The target was the maltose- and glucose-specific EIICB component of a PTS system from Blautia, possibly just one domain of it.

Target sequence: MKNTDKNVDKTEKFDLKTPGREDDDDLEEEKNIELANDDYTAIAAKILEGCGGKENITSIDNCITRLRLEVKDITAVNDKVIKSAGVAGVIKPGKTSVQVIIGTKVQFVADAFSALCK

Starting minibinder: SENEIRRIAKDVAEFFRKNGIRYIARKEISGLGDSDIDVNKFLRFIDKVMNKYPKIEKVLPKGMSEEDLKILIKFLKIELQ

Structure prediction before any mutation:
């Protein structure tokens, strides 16, 4: 009702649909790209727990929206635990890569994450 | 550093044009206002673009404040007209 502006045209999916993405995550939750919690250390700690702990982290970086992590053992990474931090999403684009979609506060989370890994 | 943001907007608009997605970007961005929700919508769009065109990361800084993002959106509207 509130969001039915393009009622009959369902071709809104342009070439921008991500090919490696599973089409199963509840689409309504993507509206929560912003973090509901501004305790960035607590958010980073939950992400780190989901990544298998600081011993599993080999690289920490970020871009404008995402925390970009490299890990030793991708099988130790638990997407569900990471998502419980209230992040917008989790992507594993490579064999050792984990990207966590955070949004505008990504630098604060990356700084807190780095501090926890020291 | 409004001048730097204007430069970023020009680089991002050029990126959209080079990759054949200027029209899609214009439609998405022209509908954005100047609220925090609109900044969130913009970043969602950028993240979708990044999935298919990862080099967009090279024309964007690692981070921008919400205020600077509102300015970027304003300049992008102009650049994409």
């Amino acid at each position: 009702m509130k969001n039915t502006d393009k009622n009959v045209d369902k071709t809104e999916k342009f070439d921008l649909k991500t090919p490696g993405r599973e089409d199963d995550d509840d689409l309504e939750e993507e509206k929560n790209i912003e973090l509901a919690n501004d305790d960035y250390t607590a958010i980073a700690a939950k992400i780190l727990e989901g990544c298998g702990g600081k011993e599993n982290i080999t690289s920490i970086d970020n871009c404008i929206t995402r925390l970009r992590l490299e890990v030793k053992d991708i099988t130790a990474v638990n997407d569900k635990v990471i998502k419980s931090a209230g992040v917008a999403g989790v992507i594993k684009p490579g064999k050792t890569s984990v990207q966590v979609i955070i949004g505008t506060k990504v630098q604060f989370v990356a700084d807190a994450f780095s501090a926890l890994c020291k | 550093s409004e001048n730097e943001i204007r430069r970023i907007a020009k680089d991002v608009a050029e990126f959209f044009r080079k990759n054949g997605i200027r029209y899609i970007a214009r439609k998405e961005i022209s509908g954005l206002g100047d609220s925090d929700i609109d900044v969130n919508k913009f970043l969602r769009f950028i993240d979708k673009v990044m999935n298919k065109y990862p080099k967009i990361e090279k024309v964007l800084p690692k981070g921008m404040s919400e205020e600077d993002l509102k300015i970027l959106i304003k300049f992008l509207k102009i650049e994409l007209q």

All structures and effects on binding reported here came from computation, not experiment.

The first candidate changed binder lysine 41 to arginine, in helix 3, where the lysine had no steady contact with the target. Predicted binding was essentially unchanged, and the starting design remained the incumbent, the best design so far. The binder shifted, but Arg41 only grazed target Pro19, so exchanging one positive side chain for another apparently added little.

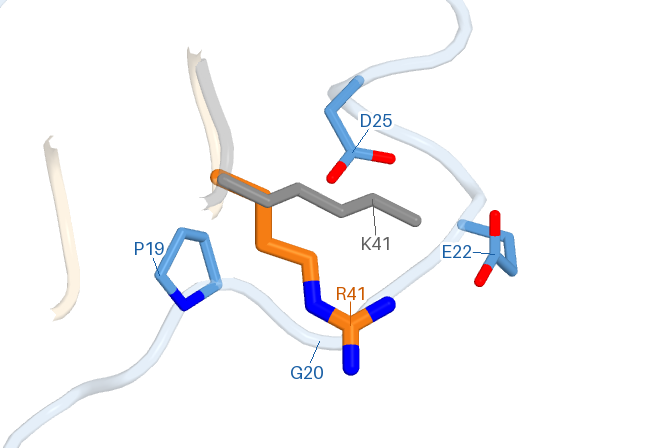
Lysine 41 to arginine near target Pro19, Gly20, Glu22 and Asp25, with the old binder laid onto the new pose (old side chain gray, new orange, target residues blue). Dashes in these pictures mark polar contacts in a single prediction; the discussion ignores those that don't recur across predictions.

The next substitution was glutamate 66 to methionine, in binder helix 5. The glutamate had rested against target Thr104 and hydrogen-bonded to it. There was no appreciable predicted gain or loss, and the incumbent stayed. Met66 only brushed Thr104, and binder Leu43 lost its packing against target Gly103 and Thr104, suggesting that the hydrogen bond was dispensable.

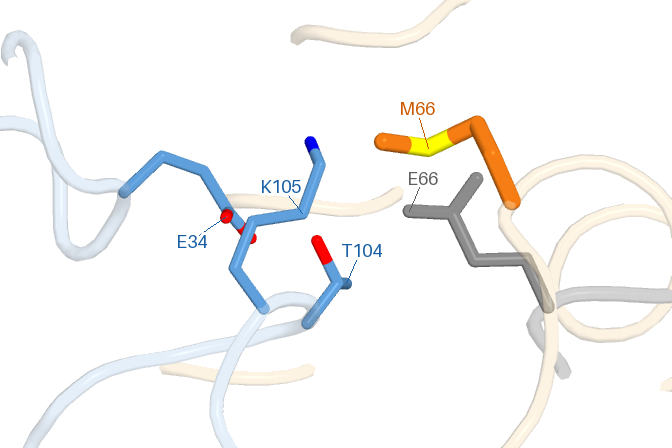
Glutamate 66 to methionine, with target Glu34, Thr104 and Lys105.

Two binder substitutions came together: arginine 44 to alanine in helix 3, and glycine 63 to serine in a loop. The arginine had packed against target Glu30, while the glycine lay at the fringe of target Ile64 and Gln107. Predicted binding was stronger, and both were carried forward. Ala44 had no steady contact, and Ser63 lightly touched target Ile64, Val106 and Gln107. Removing a bulky side chain or restraining a flexible loop may have helped, but the contacts offered no clear explanation and neither substitution was tested alone.

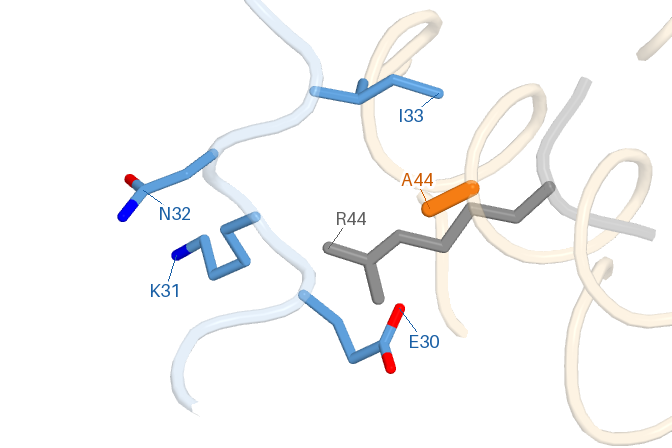
Arginine 44 to alanine, with target Glu30, Lys31, Asn32 and Ile33.

Another candidate changed asparagine 40 to tyrosine in binder helix 3, where the asparagine lay against target Ile33. It proved a comparable predicted binder and was not retained. In a shifted pose, the ring met target Asn32, Glu34 and Thr104, and binder Ile24 reached target Phe14. The larger side chain seemed to trade one arrangement for another of similar worth.

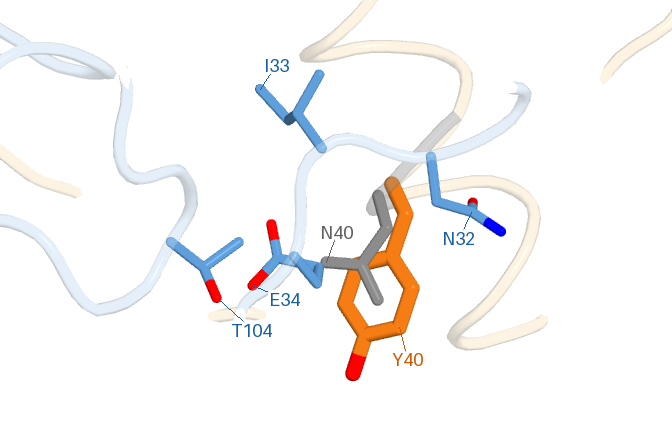
Asparagine 40 to tyrosine, with target Asn32, Ile33, Glu34 and Thr104.

Aspartate 47 to serine was then combined with lysine 48 to glycine, both in binder helix 3. The aspartate had hydrogen-bonded to target Thr65, packed against Ile101, and held Arg66 through a salt bridge and a backbone hydrogen bond; the lysine had no regular partner. The predicted loss was large, and the incumbent stood. The candidate could not be placed reliably on the target. Serine lacks the charge that complemented Arg66, and glycine tends to destabilize helices, so either or both could have been responsible.

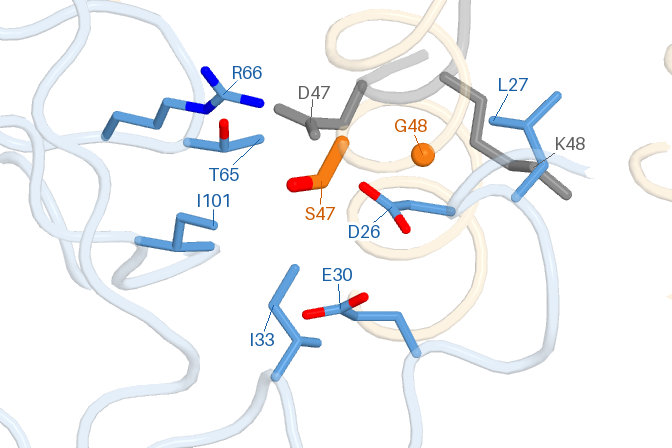
Aspartate 47 to serine and lysine 48 to glycine, with target Asp26, Leu27, Glu30, Ile33, Thr65, Arg66 and Ile101.

In a binder loop, proline 61 to phenylalanine replaced a residue that only skimmed target Ile64. Predicted binding was much weaker, and the proline was kept. No trustworthy bound arrangement emerged. So light a contact hardly explained the loss; more plausibly, proline's constrained backbone shaped the loop through which binder Leu60, Lys62 and Met64 met target Ile64.

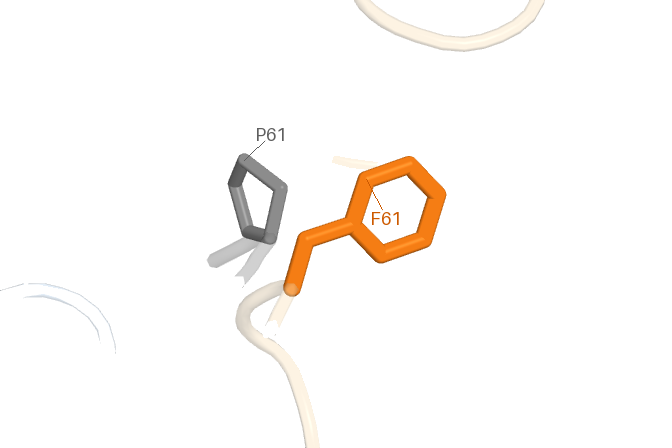
Proline 61 to phenylalanine, with no target residue close enough to be drawn.

The following candidate paired lysine 48 to tyrosine, in binder helix 3, with methionine 64 to valine, in that same loop. The lysine had no lasting contact, whereas the methionine packed against target Ile64. This was a far poorer predicted binder, with no dependable pose, and it was discarded. Short, branched valine may have failed to reach the isoleucine, or losing a positive charge near an acidic stretch of the target may have mattered. The two effects could not be separated.

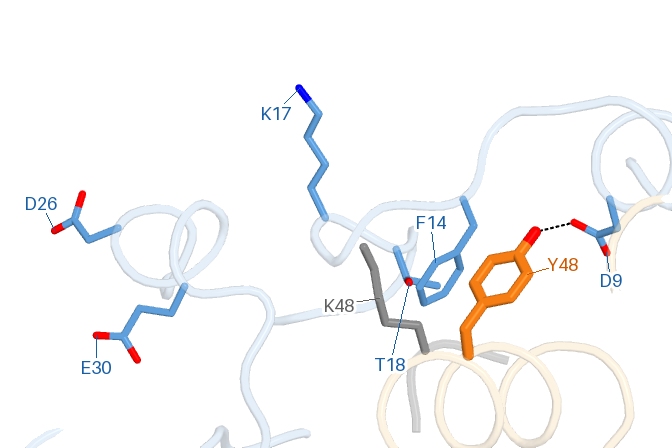
Lysine 48 to tyrosine, with target Asp9, Phe14, Lys17, Thr18, Asp26 and Glu30.

Isoleucine 21 to leucine, in binder helix 2, was tried alongside asparagine 51 to leucine, in helix 3. The isoleucine had no consistent target contact, and the asparagine hydrogen-bonded to target Arg66. A large predicted loss followed, leaving the incumbent in place. The position of the binder became uncertain. A leucine side chain cannot accept a hydrogen bond from arginine, which made position 51 the likelier cause, although a disturbance at position 21 was not excluded.

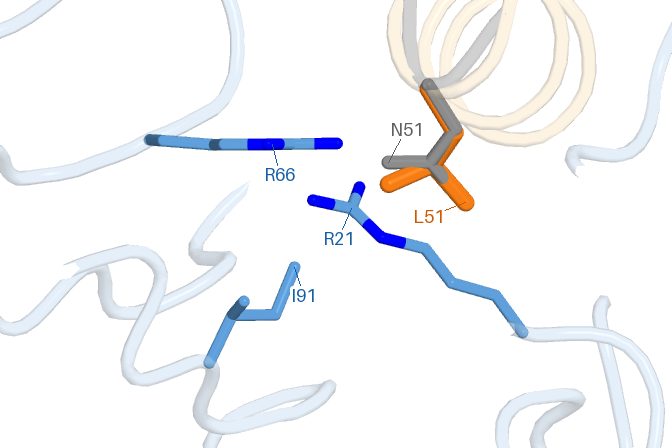
Asparagine 51 to leucine near target Arg21, Arg66 and Ile91, with the candidate laid onto the earlier design's pose.

Leucine 43 to phenylalanine altered a residue of binder helix 3 that nestled against target Ile64, Thr65, Gly103 and Thr104. Predicted binding was weaker, so the leucine stayed. Phe43 touched the same residues, but the pose moved: binder Met64 lost its packing against target Ile64, while binder Pro61 came to rest there. The rigid ring was probably too bulky to fit without displacing its neighbors.

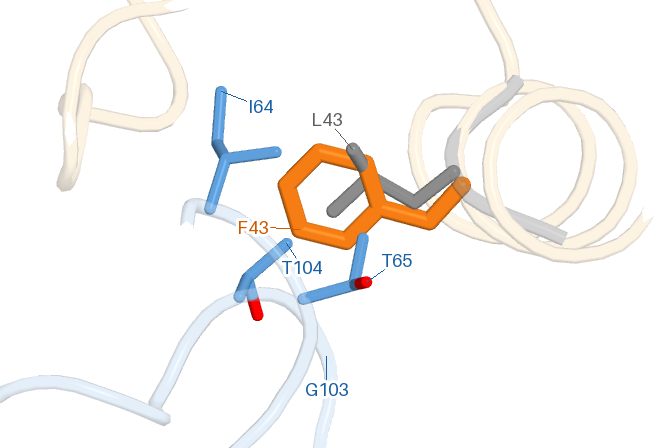
Leucine 43 to phenylalanine near target Ile64, Thr65, Gly103 and Thr104, with the old binder laid onto the new pose.

In binder helix 2, glutamate 28 to lysine reversed the charge of a residue with no steady target contact. The result was a predicted gain, and this candidate became the incumbent. In a shifted pose, Lys28 formed a salt bridge with target Glu30, packed against target Glu28 and hydrogen-bonded to its backbone. Binder Ile24 also gained contact with target Leu27, and binder Lys48 with target Glu29 and Lys31. The reversal probably turned repulsion from this acidic stretch into attraction, letting it settle against the binder.

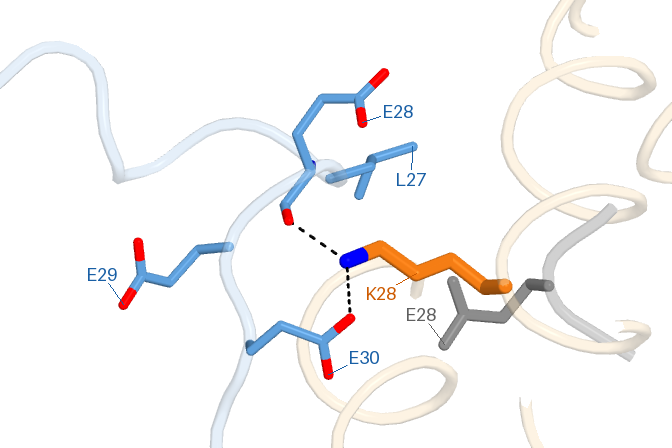
Glutamate 28 to lysine, with target Leu27, Glu28, Glu29 and Glu30.

Glutamate 57 to aspartate shortened a side chain in binder helix 4 that had packed against target Cys63 and formed a salt bridge with target Arg68. The candidate was a better predicted binder and was adopted. Asp57 kept the salt bridge but gave up Cys63. Elsewhere, binder Asn40 gained a hydrogen bond to target Glu34, binder Met50 met target Arg66, and binder Lys52 met target Asp26. The shorter acid may have allowed closer seating while preserving the charge pair.

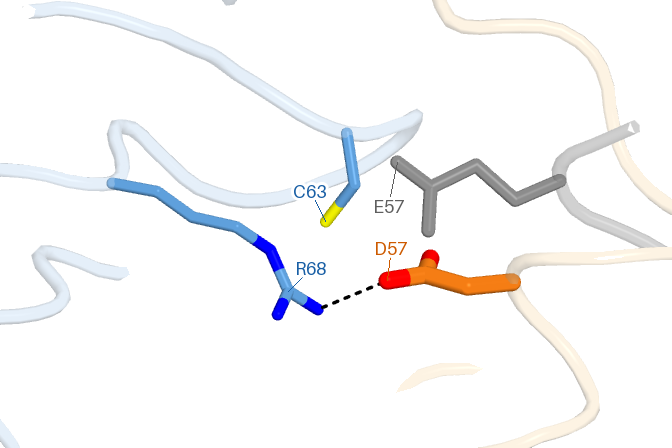
Glutamate 57 to aspartate, with target Cys63 and Arg68.

Next came isoleucine 24 to glutamate in binder helix 2, where the isoleucine now lay against target Asp24, Leu27 and Glu28. Predicted binding stayed about level, and the incumbent was retained. Binder Glu24 found no steady partner and the pose shifted. Binder Ile21 lost target Leu27, while binder Lys27 and Lys28 lost their salt bridge and hydrogen bond, respectively, to target Glu28. Charge repulsion could account for this retreat, but the contacts did not explain why it cost so little.

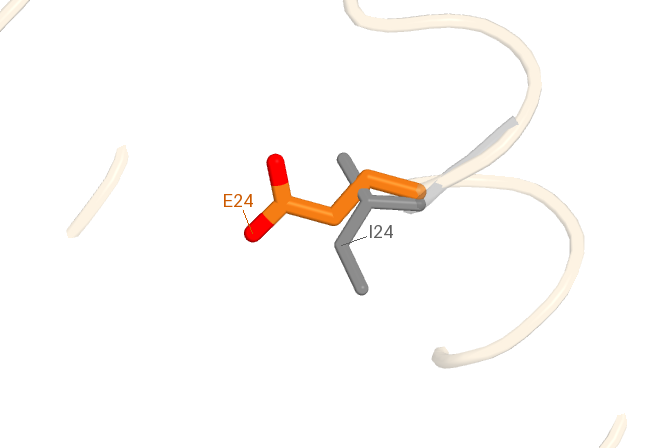
Isoleucine 24 to glutamate, with the old binder laid onto the new pose and no target residue near enough to be drawn.

Methionine 50 to arginine changed a residue of binder helix 3 that rested on target Cys63 and Arg66. Predicted binding became far weaker, and the substitution was dropped. No credible pose was found. A positive charge so near target Arg66 and Arg68 was probably repelled, besides replacing a nonpolar packing surface.

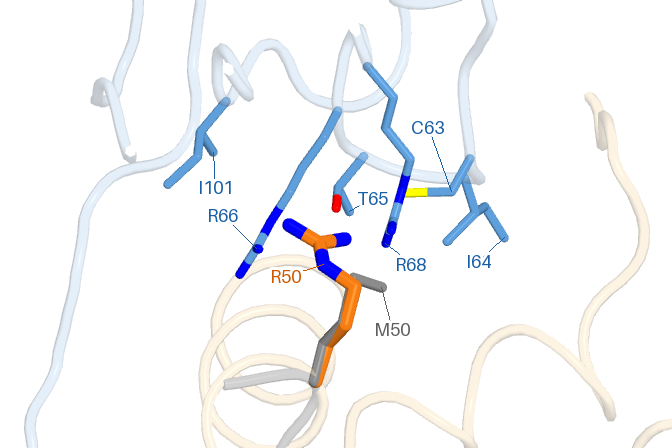
Methionine 50 to arginine near target Cys63, Ile64, Thr65, Arg66, Arg68 and Ile101, with the candidate laid onto the earlier design's pose.

Serine 35 to glutamate affected a binder loop residue with no sustained target contact. The change was neutral for predicted binding and was not carried forward. Glu35 likewise found no partner, although binder Lys48 lost its hydrogen bond to the backbone of target Asp26. The position apparently lay outside the interface.

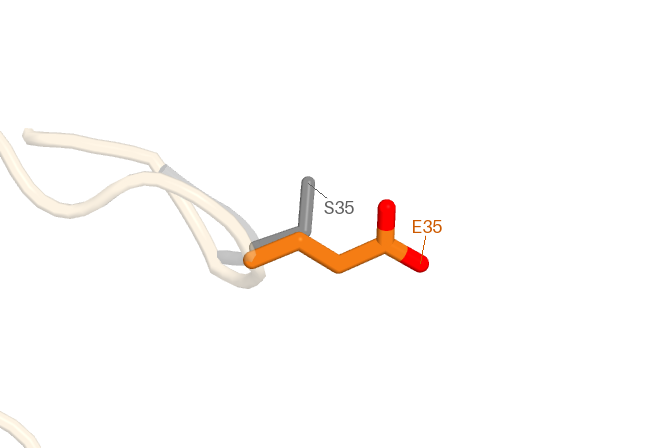
Serine 35 to glutamate, with no target residue within drawing range.

Aspartate 47 to glutamate lengthened the acid in binder helix 3 that bonded to target Thr65 and Arg66 and packed against Ile33, Thr65 and Ile101. The candidate was an equivalent predicted binder, so the aspartate remained. Glu47 preserved the Thr65 hydrogen bond and the Arg66 salt bridge, though the pose shifted and binder Ile21 and Ile24 lost packing against the target's acidic stretch. Negative charge seemed to matter more here than exact length.

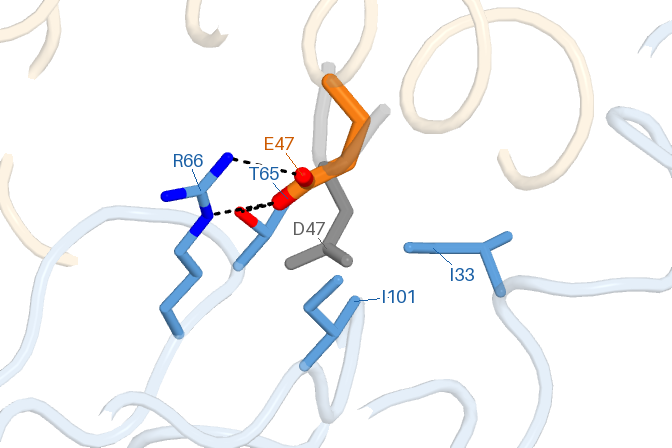
Aspartate 47 to glutamate, with target Ile33, Thr65, Arg66 and Ile101.

Leucine 43 to methionine revisited the residue of binder helix 3 that now packed against target Ile33, Ile64, Thr65, Gly103 and Thr104. This brought a predicted gain, and the candidate replaced the incumbent. Met43 kept Ile64, Thr65 and Thr104 but relinquished Ile33 and Gly103, while binder Pro61 settled against target Ile64. Its flexible, unbranched chain may have fitted this surface better than branched leucine or rigid phenylalanine.

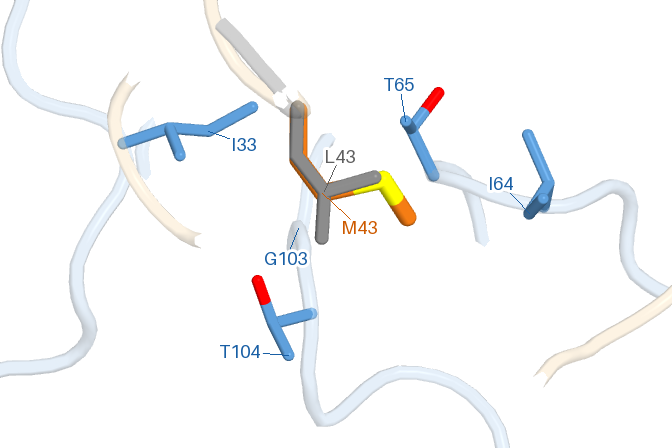
Leucine 43 to methionine, with target Ile33, Ile64, Thr65, Gly103 and Thr104.

That candidate was the best overall, a far better predicted binder than the starting design, with a confidently modelled interface. It carried glutamate 28 to lysine, leucine 43 to methionine, arginine 44 to alanine, glutamate 57 to aspartate and glycine 63 to serine.

Final sequence: SENEIRRIAKDVAEFFRKNGIRYIARKKISGLGDSDIDVNKFMAFIDKVMNKYPKIDKVLPKSMSEEDLKILIKFLKIELQ

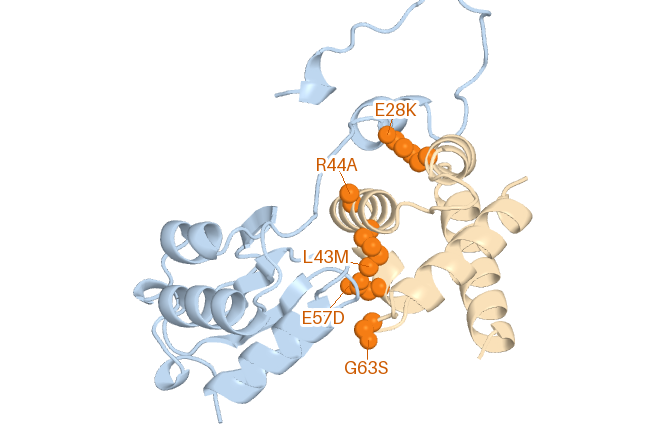
The whole final complex, with the target pale blue, the binder pale orange and side chains that differ from the start as orange spheres.

Taken together, the predictions favored a binder that matched two oppositely charged regions of the target and packed neatly beside them. Target Arg66 and Arg68 were well served by an acid of either length at binder position 47, a short acid at 57, a hydrogen-bond acceptor such as asparagine at 51, and uncharged methionine at 50. The acidic stretch from target Asp23 to Glu30 suited positive residues, most clearly binder Lys28, joined in the final model by Lys27, Lys41, Lys48 and Lys52.

Around target Ile64, the predictions favored flexible methionine at binder position 43 and a loop retaining Pro61. In that loop, binder Leu60 and Met64 packed against the isoleucine, while Lys62 paired with its backbone and formed a salt bridge with target Asp61. Binder Ala44 and Ser63, finally touching target Ile33 and Gln107 respectively, were supported only as a pair, and positions 24, 35, 40, 41 and 66 tolerated the substitutions tried.

The predictions argued against arginine at binder position 50, phenylalanine at 43 or 61, and glutamate at 28. Less certainly, because the evidence came from paired substitutions, they also discouraged removing the acid at 47, the lysine at 48, the polar group at 51 or the methionine at 64.